# Designing a nanobody against an XRE-family helix-turn-helix domain

The target was the helix-turn-helix domain of an XRE-family DNA-binding transcriptional regulator from *Bittarella massiliensis*, and the binder was a 126-residue nanobody.

Target sequence: MDRFKRVAVQFGLRLRLAREARGLTQEKMAELCGISPRHYHNLENGHTNPSLATALRISSQLGFSLDSLREEVM

Starting nanobody: QVQLVESGGGLVQAGGSLRLSCAVSGRTSNIAYMGWFRQAPGKEREFVATILLSDDSTLYADSVKGRFTISRDTAKNMVFLQMNSLKIEDTALYYCAVVRPVYDSSGYYLGFKTYWGQGTQVTVSS

The two are predicted to dock like this:
């Protein structure tokens, strides 16, 4: 699996954990994140990468760090 | 296959403590995270705590923060939940869970799959 797919998977994992901790559905989490439910689903399941702006906004909003993701792009 | 066996449940008085254990066996490689969920009668299963295997970071439901601690033993593929200051509202069937990535025969990433144990009952009395 190439490094960009690994980043997408790890970002999606962080989204899933944040959603589960809040007890939210994917639809309500998409609303919270300000993106469409279809886009949220793809992000959470690691099928697409977020833009840098989206990753920074959502990670800050949900309170998780992007630091562990840096190793995946090396 | 992944097999999960919970233990440590029981009857305890409010304010008391219990420690749950989950032994994970079978295909234990590439686990993304391990965690605990619970389900009270008539309610949906709810998140309790997880530990992410990549960096051991932990996450807790607000209702258990400060009272419950998740930990793991990497050598033995075990995950634990230390439950302190138990409340009647903590009464539930507690499930161990493991999440792994899934791929098709071509190596295409399909998403994450959750494997569940049978659950262990925790009953908190006044």
């Amino acid at each position: 699996m190439d490094r960009f797919k690994r980043v997408a998977v790890q970002f999606g994992l962080r989204l899933r954990l944040a959603r589960e901790a809040r007890g939210l559905t994917q639809e309500k989490m998409a609303e919270l994140c300000g993106i469409s439910p279809r886009h949220y689903h793809n992000l959470e399941n690691g099928h697409t990468n977020p833009s840098l702006a989206t990753a920074l906004r959502i990670s800050s909003q949900l309170g998780f760090s992007l630091d562990s993701l840096r190793e995946e792009v090396m | 296959q992944v097999q999960l066996v919970e233990s440590g449940g029981g009857l305890v008085q409010a304010g008391g403590s219990l420690r749950l254990s989950c032994a994970v066996s079978g295909r234990t490689s590439n686990i993304a995270y391990m965690g605990w969920f619970r389900q009270a009668p008539g309610k949906e299963r709810e998140f309790v705590a997880t530990i992410l295997l990549s960096d051991d970071s932990t996450l807790y439901a607000d209702s258990v923060k400060g009272r419950f601690t998740i930990s793991r033993d990497t050598a033995k593929n075990m995950v634990f939940l230390q439950m302190n200051s138990l409340k009647i509202e903590d009464t539930a069937l507690y499930y161990c869970a493991v999440v792994r990535p899934v791929y098709d025969s071509s190596g295409y990433y399909l998403g994450f799959k959750t494997y569940w144990g049978q659950g262990t009952q925790v009953t908190v009395s006044s």

The target's site took in the helical stretch from Lys5 to Ala21, helix residues Glu44, Asn45, Ser68 and Glu72, and loop residues Met1, Gly46 and His47. Numbering is sequential along each chain, with no antibody scheme, and every swap was in the nanobody. Nothing was tested at the bench; all structures and effects on binding are a model's predictions.

## Round 1: A32I

Predicted binding after A32I was worse than that of the running best, the starting nanobody. The swap put a branched side chain in place of a methyl group in CDR1. Neither version could be placed reliably on the target, so no contact explained the loss.

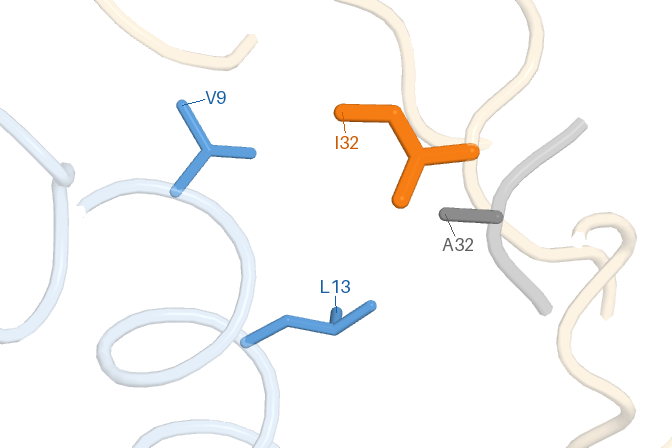
A32I near target Val9 and Leu13, with the old side chain gray, the new one orange and target residues blue. In every panel, a dashed line is a polar contact in that particular model; the text follows the consensus of the predictions, so the two can differ.

## Round 2: L52E

Computed for L52E: weaker binding to the target. A hydrophobic CDR2 residue became an acid, which is costly to bury, though without a dependable pose that explanation was only a guess.

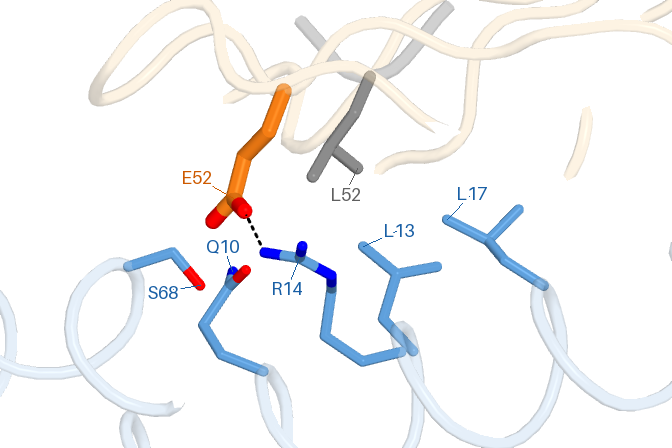
L52E with target Leu13, Arg14 and Leu17.

## Round 3: G111A

The G111A mutant should bind about as the running best did. Alanine restricts the backbone more than glycine, but this CDR3 swap left the pose uncertain and was not kept.

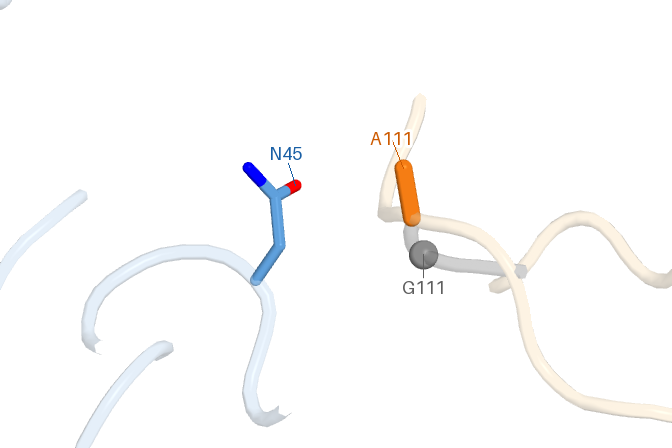
G111A with target Asn45.

## Round 4: Y108I

The binder bearing Y108I performed like the running best in the predictions. Losing this CDR3 aromatic ring neither mattered much nor settled the pose, and Tyr108 stayed.

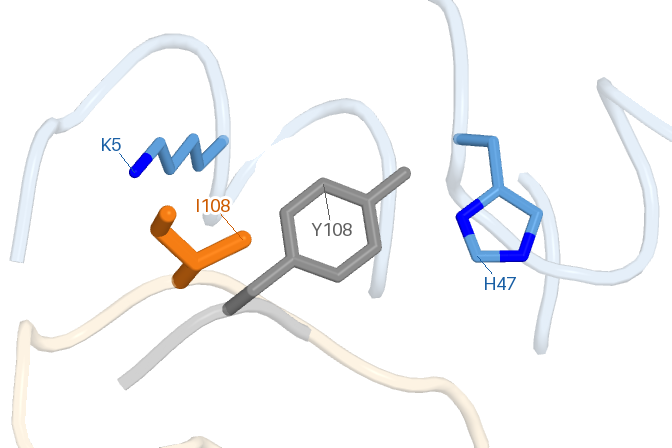
Y108I with target Lys5 and His47.

## Round 5: F112H

Modelled binding after F112H was worse than that of the running best. Histidine made this CDR3 ring smaller and more polar, perhaps giving up useful hydrophobicity, but there was no trustworthy pose to check.

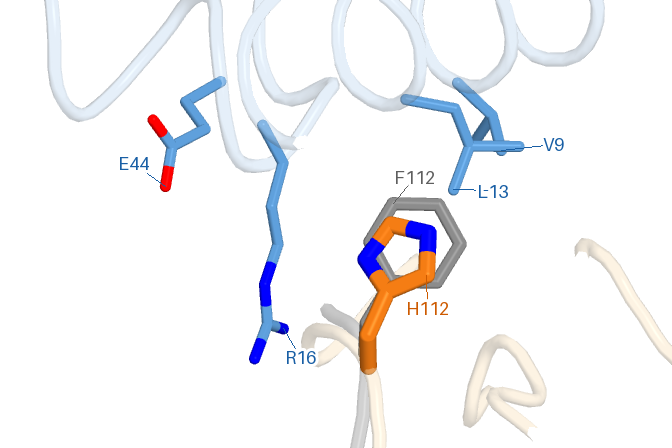
F112H with target Val9, Leu13 and Arg16.

## Round 6: Y109K

Computed for Y109K: weaker binding. A flexible, positively charged chain replaced a CDR3 aromatic ring. With the pose still unresolved, the cause remained open.

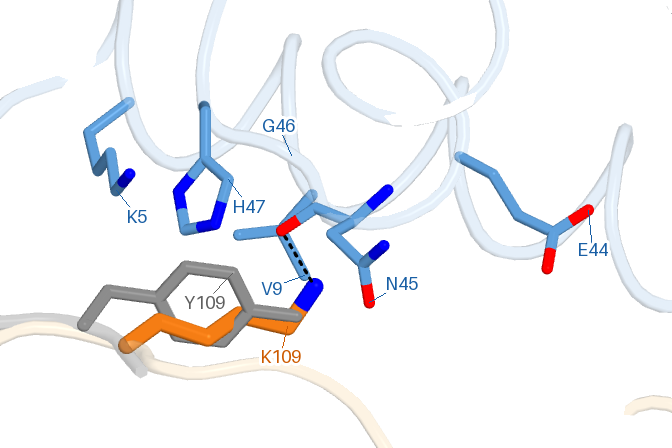
Y109K with target Lys5, Val9, Asn45 and His47.

## Round 7: Y33N

The Y33N mutant should bind more avidly than the running best, and it took over that role. The nanobody now had a credible pose, with Asn33 of CDR1 resting against target Leu17. Asparagine is no natural partner for leucine, so the benefit may have come from removing a bulky ring that obstructed docking.

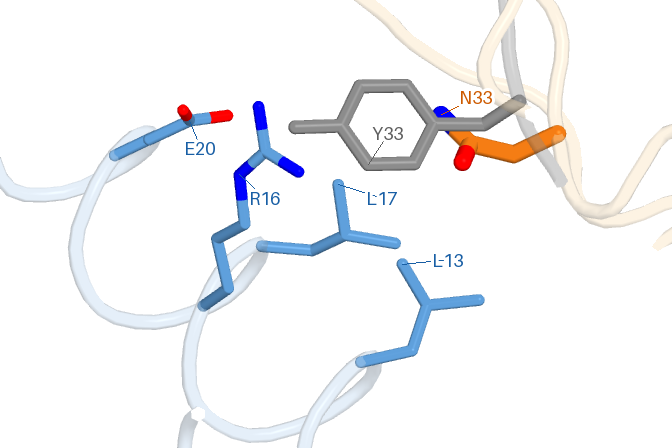
Y33N with target Leu13, Arg16, Leu17 and Glu20.

## Round 8: L59I/Y103N

The binder bearing L59I/Y103N was predicted to perform like the running best, and was not kept. In CDR2, Leu59 had touched target Leu17 and Ala21, whereas isoleucine reached only Leu17. In CDR3, Tyr103 had lain against target Met1, whereas asparagine found no stable partner.

Binder Asn33 also left Leu17, while binder Asp62 gained a backbone-to-backbone hydrogen bond with Ala21. Gains and losses may have cancelled, but the two swaps could not be judged separately.

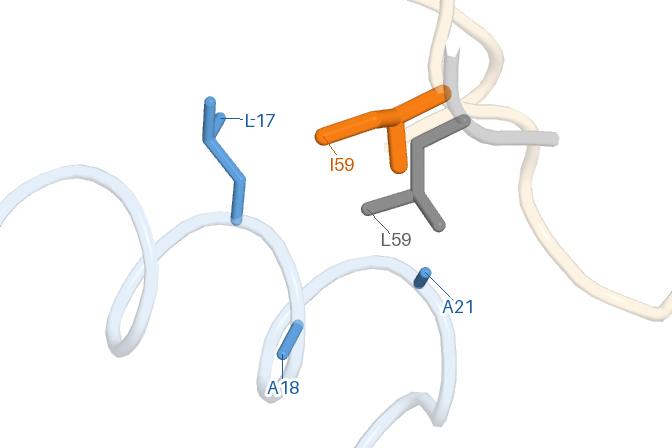
L59I with target Leu17, Ala18 and Ala21.

## Round 9: F112L

Predicted binding after F112L was better than that of the running best, and the swap was carried forward. Phe112 had touched target Val9 and Leu13; leucine kept only Leu13, and binder Asn33 lost Leu17.

The gains lay elsewhere. Binder Tyr109 hydrogen-bonded to the backbone of target Asn45 and met Gly46, while framework Phe37 reached target Glu20. A smaller, still hydrophobic side chain probably let the surrounding surface seat better.

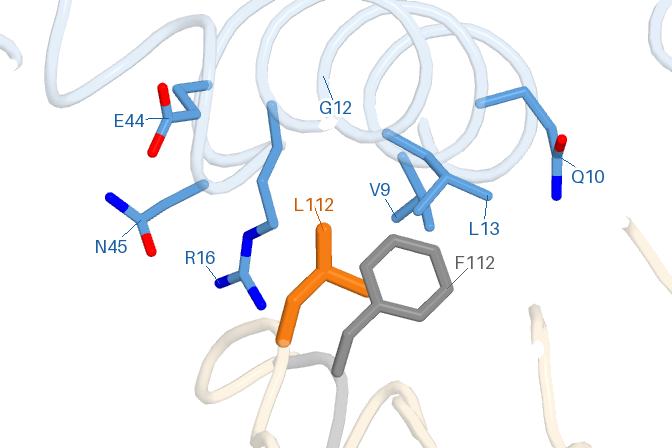
F112L with target Val9, Leu13, Arg16 and Asn45.

## Round 10: L52D

Computed for L52D: much weaker binding. Leu52 had rested on target Leu17, and with aspartate the reliable pose vanished. Together with L52E, this suggested that an acid could not replace hydrophobic packing here, even with target Arg14 nearby.

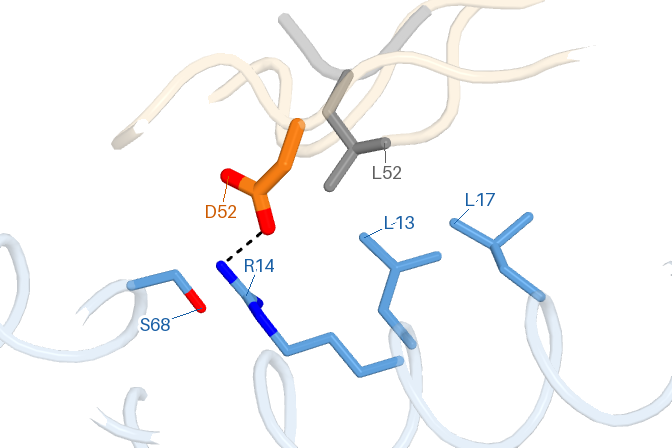
L52D with target Leu13, Arg14 and Leu17.

## Round 11: L52F

The L52F mutant should bind more avidly than the running best, and it became the new one. Where leucine had touched only target Leu17, phenylalanine spanned Leu13, Arg14 and Leu17. These lie on one helix face, where a broad ring can cover both leucines and arginine's hydrocarbon stem.

Neighbors joined in: binder Phe47 met Leu17, Val99 met Leu13, and Ser57 hydrogen-bonded to Arg14.

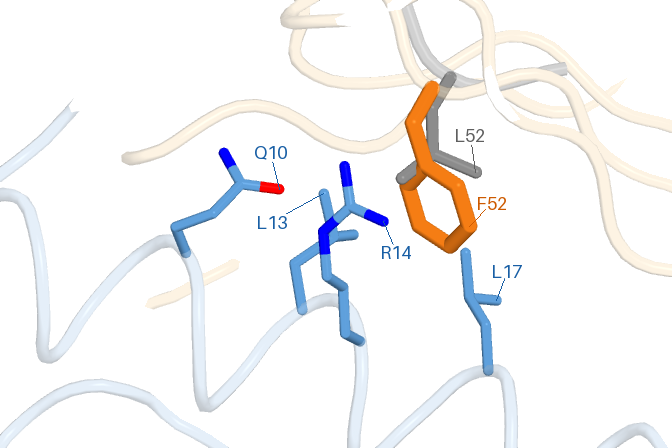
L52F with target Gln10, Leu13, Arg14 and Leu17.

## Round 12: Y109W

The binder bearing Y109W fell far below the running best in predicted binding. Tyr109 had contacted target Val9, Gly46 and His47 and hydrogen-bonded to the Asn45 backbone. Tryptophan lay instead against Met1, Lys5 and Val9, abandoning the loop.

Binder Asn33, Phe37 and Leu112 lost Leu13, Glu20 and Asn45, respectively; a Leu112 contact with Val9 and the Asp62 bond to Ala21 did not compensate. Tyrosine's ring and hydroxyl apparently suited this spot in a way neither tryptophan nor lysine could.

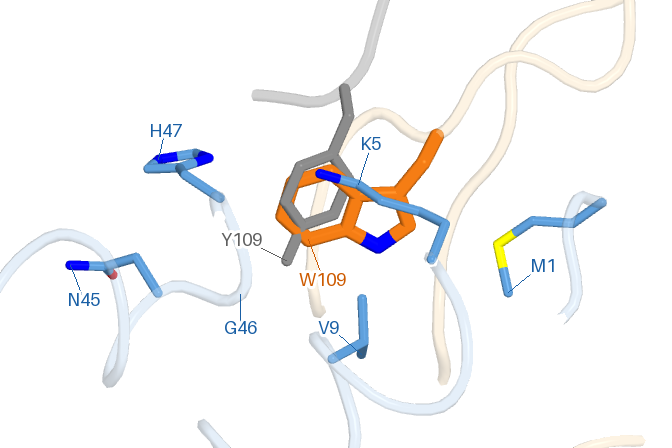
Y109W with target Met1, Lys5, Val9, Asn45, Gly46 and His47.

## Round 13: L112F

Modelled binding after the reversal L112F was worse than that of the running best. Phenylalanine kept leucine's contacts with target Leu13 and Asn45 and added Val9 and Gly12. Yet binder Phe37 lost Glu20, while the Asp62 bond to Ala21 appeared. As in round 9, the ring touched more locally but seemed to shift the rest of the nanobody unfavorably.

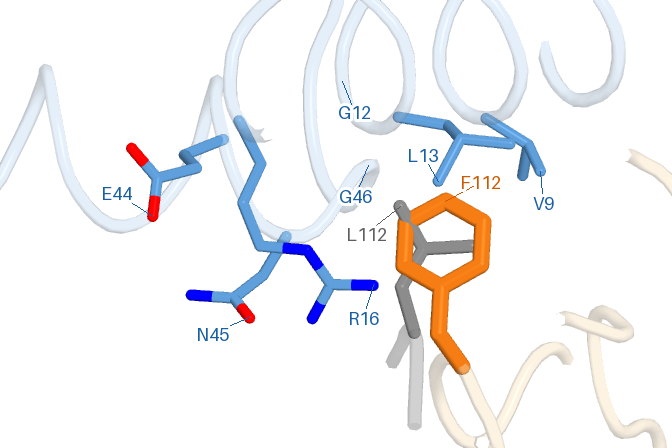
L112F with target Val9, Gly12, Leu13 and Asn45.

## Round 14: A32R/S54K

Computed for A32R/S54K: essentially unaltered binding, so neither swap was kept. Ala32 had only grazed target Leu13, and arginine leaned on it more fully. In CDR2, Ser54 had hydrogen-bonded to target Arg14; lysine instead lay against Glu71 and formed salt bridges with Glu71 and Glu72. Exposed salt bridges often add little because water competes for the charges, which may explain the draw.

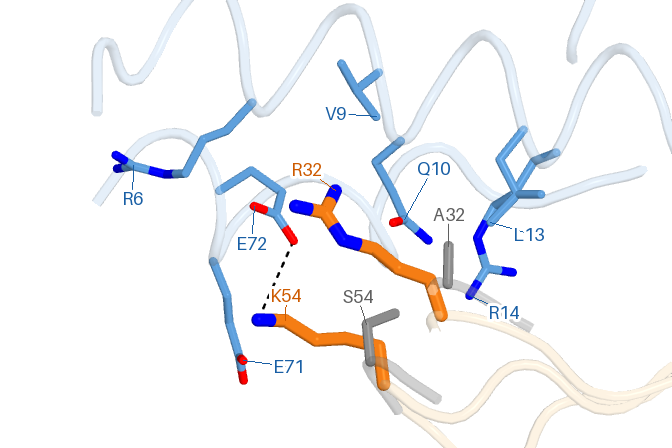
A32R/S54K with target Leu13, Arg14, Glu71 and Glu72.

## Round 15: L59Y

The L59Y mutant should bind less avidly than the running best. Leu59 had covered target Leu17, Ala18 and Ala21, while tyrosine held only Leu17. Binder Ala32 gained contact with Leu13, but Asn33 lost it, and Ser54 lost its bond to Arg14. The rigid ring probably fitted the shallow alanine surface less well than leucine.

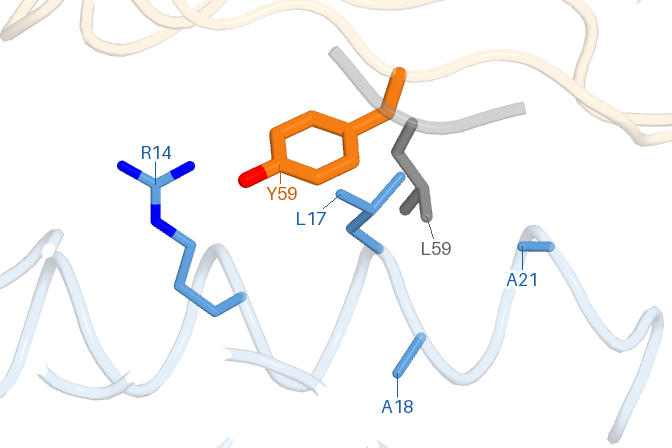
L59Y with target Arg14, Leu17, Ala18 and Ala21.

## Round 16: N30S/P101L

The binder bearing N30S/P101L outperformed the running best in the predictions, and both swaps were carried forward. Position 30 in CDR1 had no lasting target contact before or after. In CDR3, Pro101 had merely brushed target Val9, whereas leucine packed against it, and the backbone of binder Leu110 gained a hydrogen bond to target His47.

Better hydrophobic contact and a freer loop were plausible causes, but neither swap was tried alone.

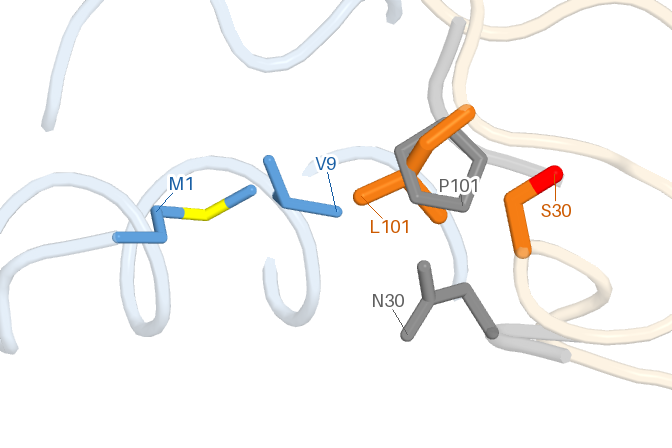
N30S/P101L with target Met1 and Val9.

## Round 17: F52L

Predicted binding after the reversal F52L was far worse than that of the running best. Leucine kept target Leu17 but gave up Leu13 and Arg14. Binder Ser54 and Ser57 both lost their hydrogen bonds to Arg14, and Asn33 lost Leu13. The ring thus appeared to support the neighboring polar contacts as well as supplying its own packing.

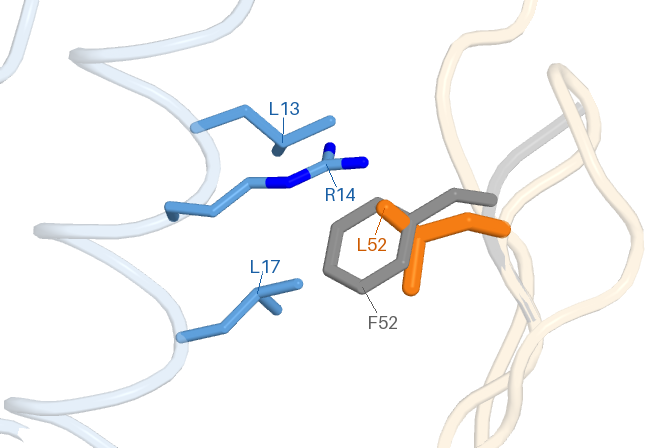
F52L with target Leu13, Arg14 and Leu17.

## Round 18: L101F

Computed for L101F: much weaker binding. Phenylalanine kept leucine's contact with target Val9 and added Gln10, while binder Asp55 met Ser68 and Asp62 bonded to Ala21. However, binder Asn33, Phe37 and Thr50 lost Leu13, Glu20 and Leu17, respectively. The larger ring may have levered the nanobody away from the middle of the helix.

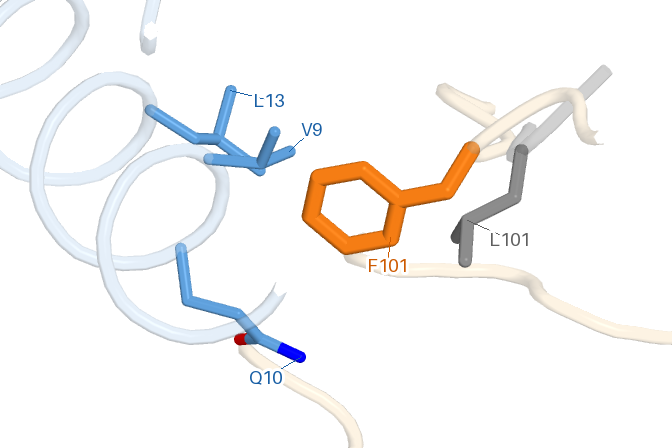
L101F with target Val9, Gln10 and Leu13, the old binder laid onto the new pose.

## The resulting design

The overall best came from round 16 and carried N30S/Y33N/L52F/P101L/F112L. Its interface was modelled with confidence, and its predicted binding was far better than the start's.

Final nanobody: QVQLVESGGGLVQAGGSLRLSCAVSGRTSSIANMGWFRQAPGKEREFVATIFLSDDSTLYADSVKGRFTISRDTAKNMVFLQMNSLKIEDTALYYCAVVRLVYDSSGYYLGLKTYWGQGTQVTVSS

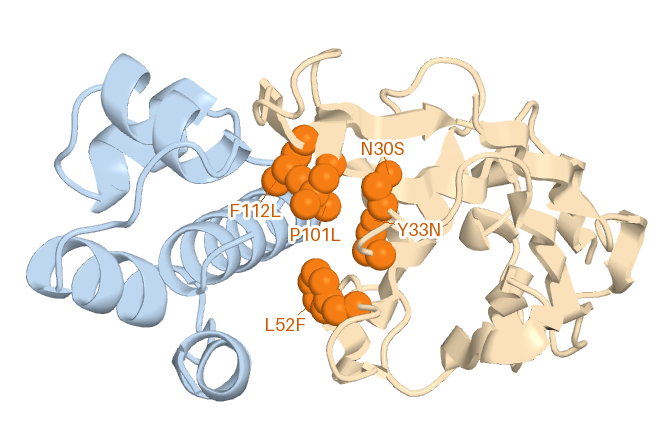
The final complex, with the target pale blue, the binder pale orange and side chains that differ from the start as orange spheres.

## What this target wants from a binder

The predictions favored hydrophobic coverage of the helix face formed by target Val9, Leu13, Leu17 and Ala21, with side chains sized to each spot. On the binder, that meant an aromatic ring at 52 and leucines at 59, 101 and 112, supported by Phe37, Phe47, Thr50 and Val99. Position 33 did better with compact asparagine than with tyrosine.

Polar contacts bordered this core. Target Arg14 took hydrogen bonds from binder Ser54 and Ser57 and a salt bridge from Asp55, while target Arg16 bonded to Thr114 and the Leu112 backbone. Tyrosine was the favored residue at 109, gripping the target's Asn45–His47 segment beside the Leu110 backbone.

The predictions disfavored acids at 52, lysine or tryptophan at 109, isoleucine at 32, and the rings tried at 59, 101 and 112. Extra contacts at one position were worth having only when the rest of the interface stayed seated.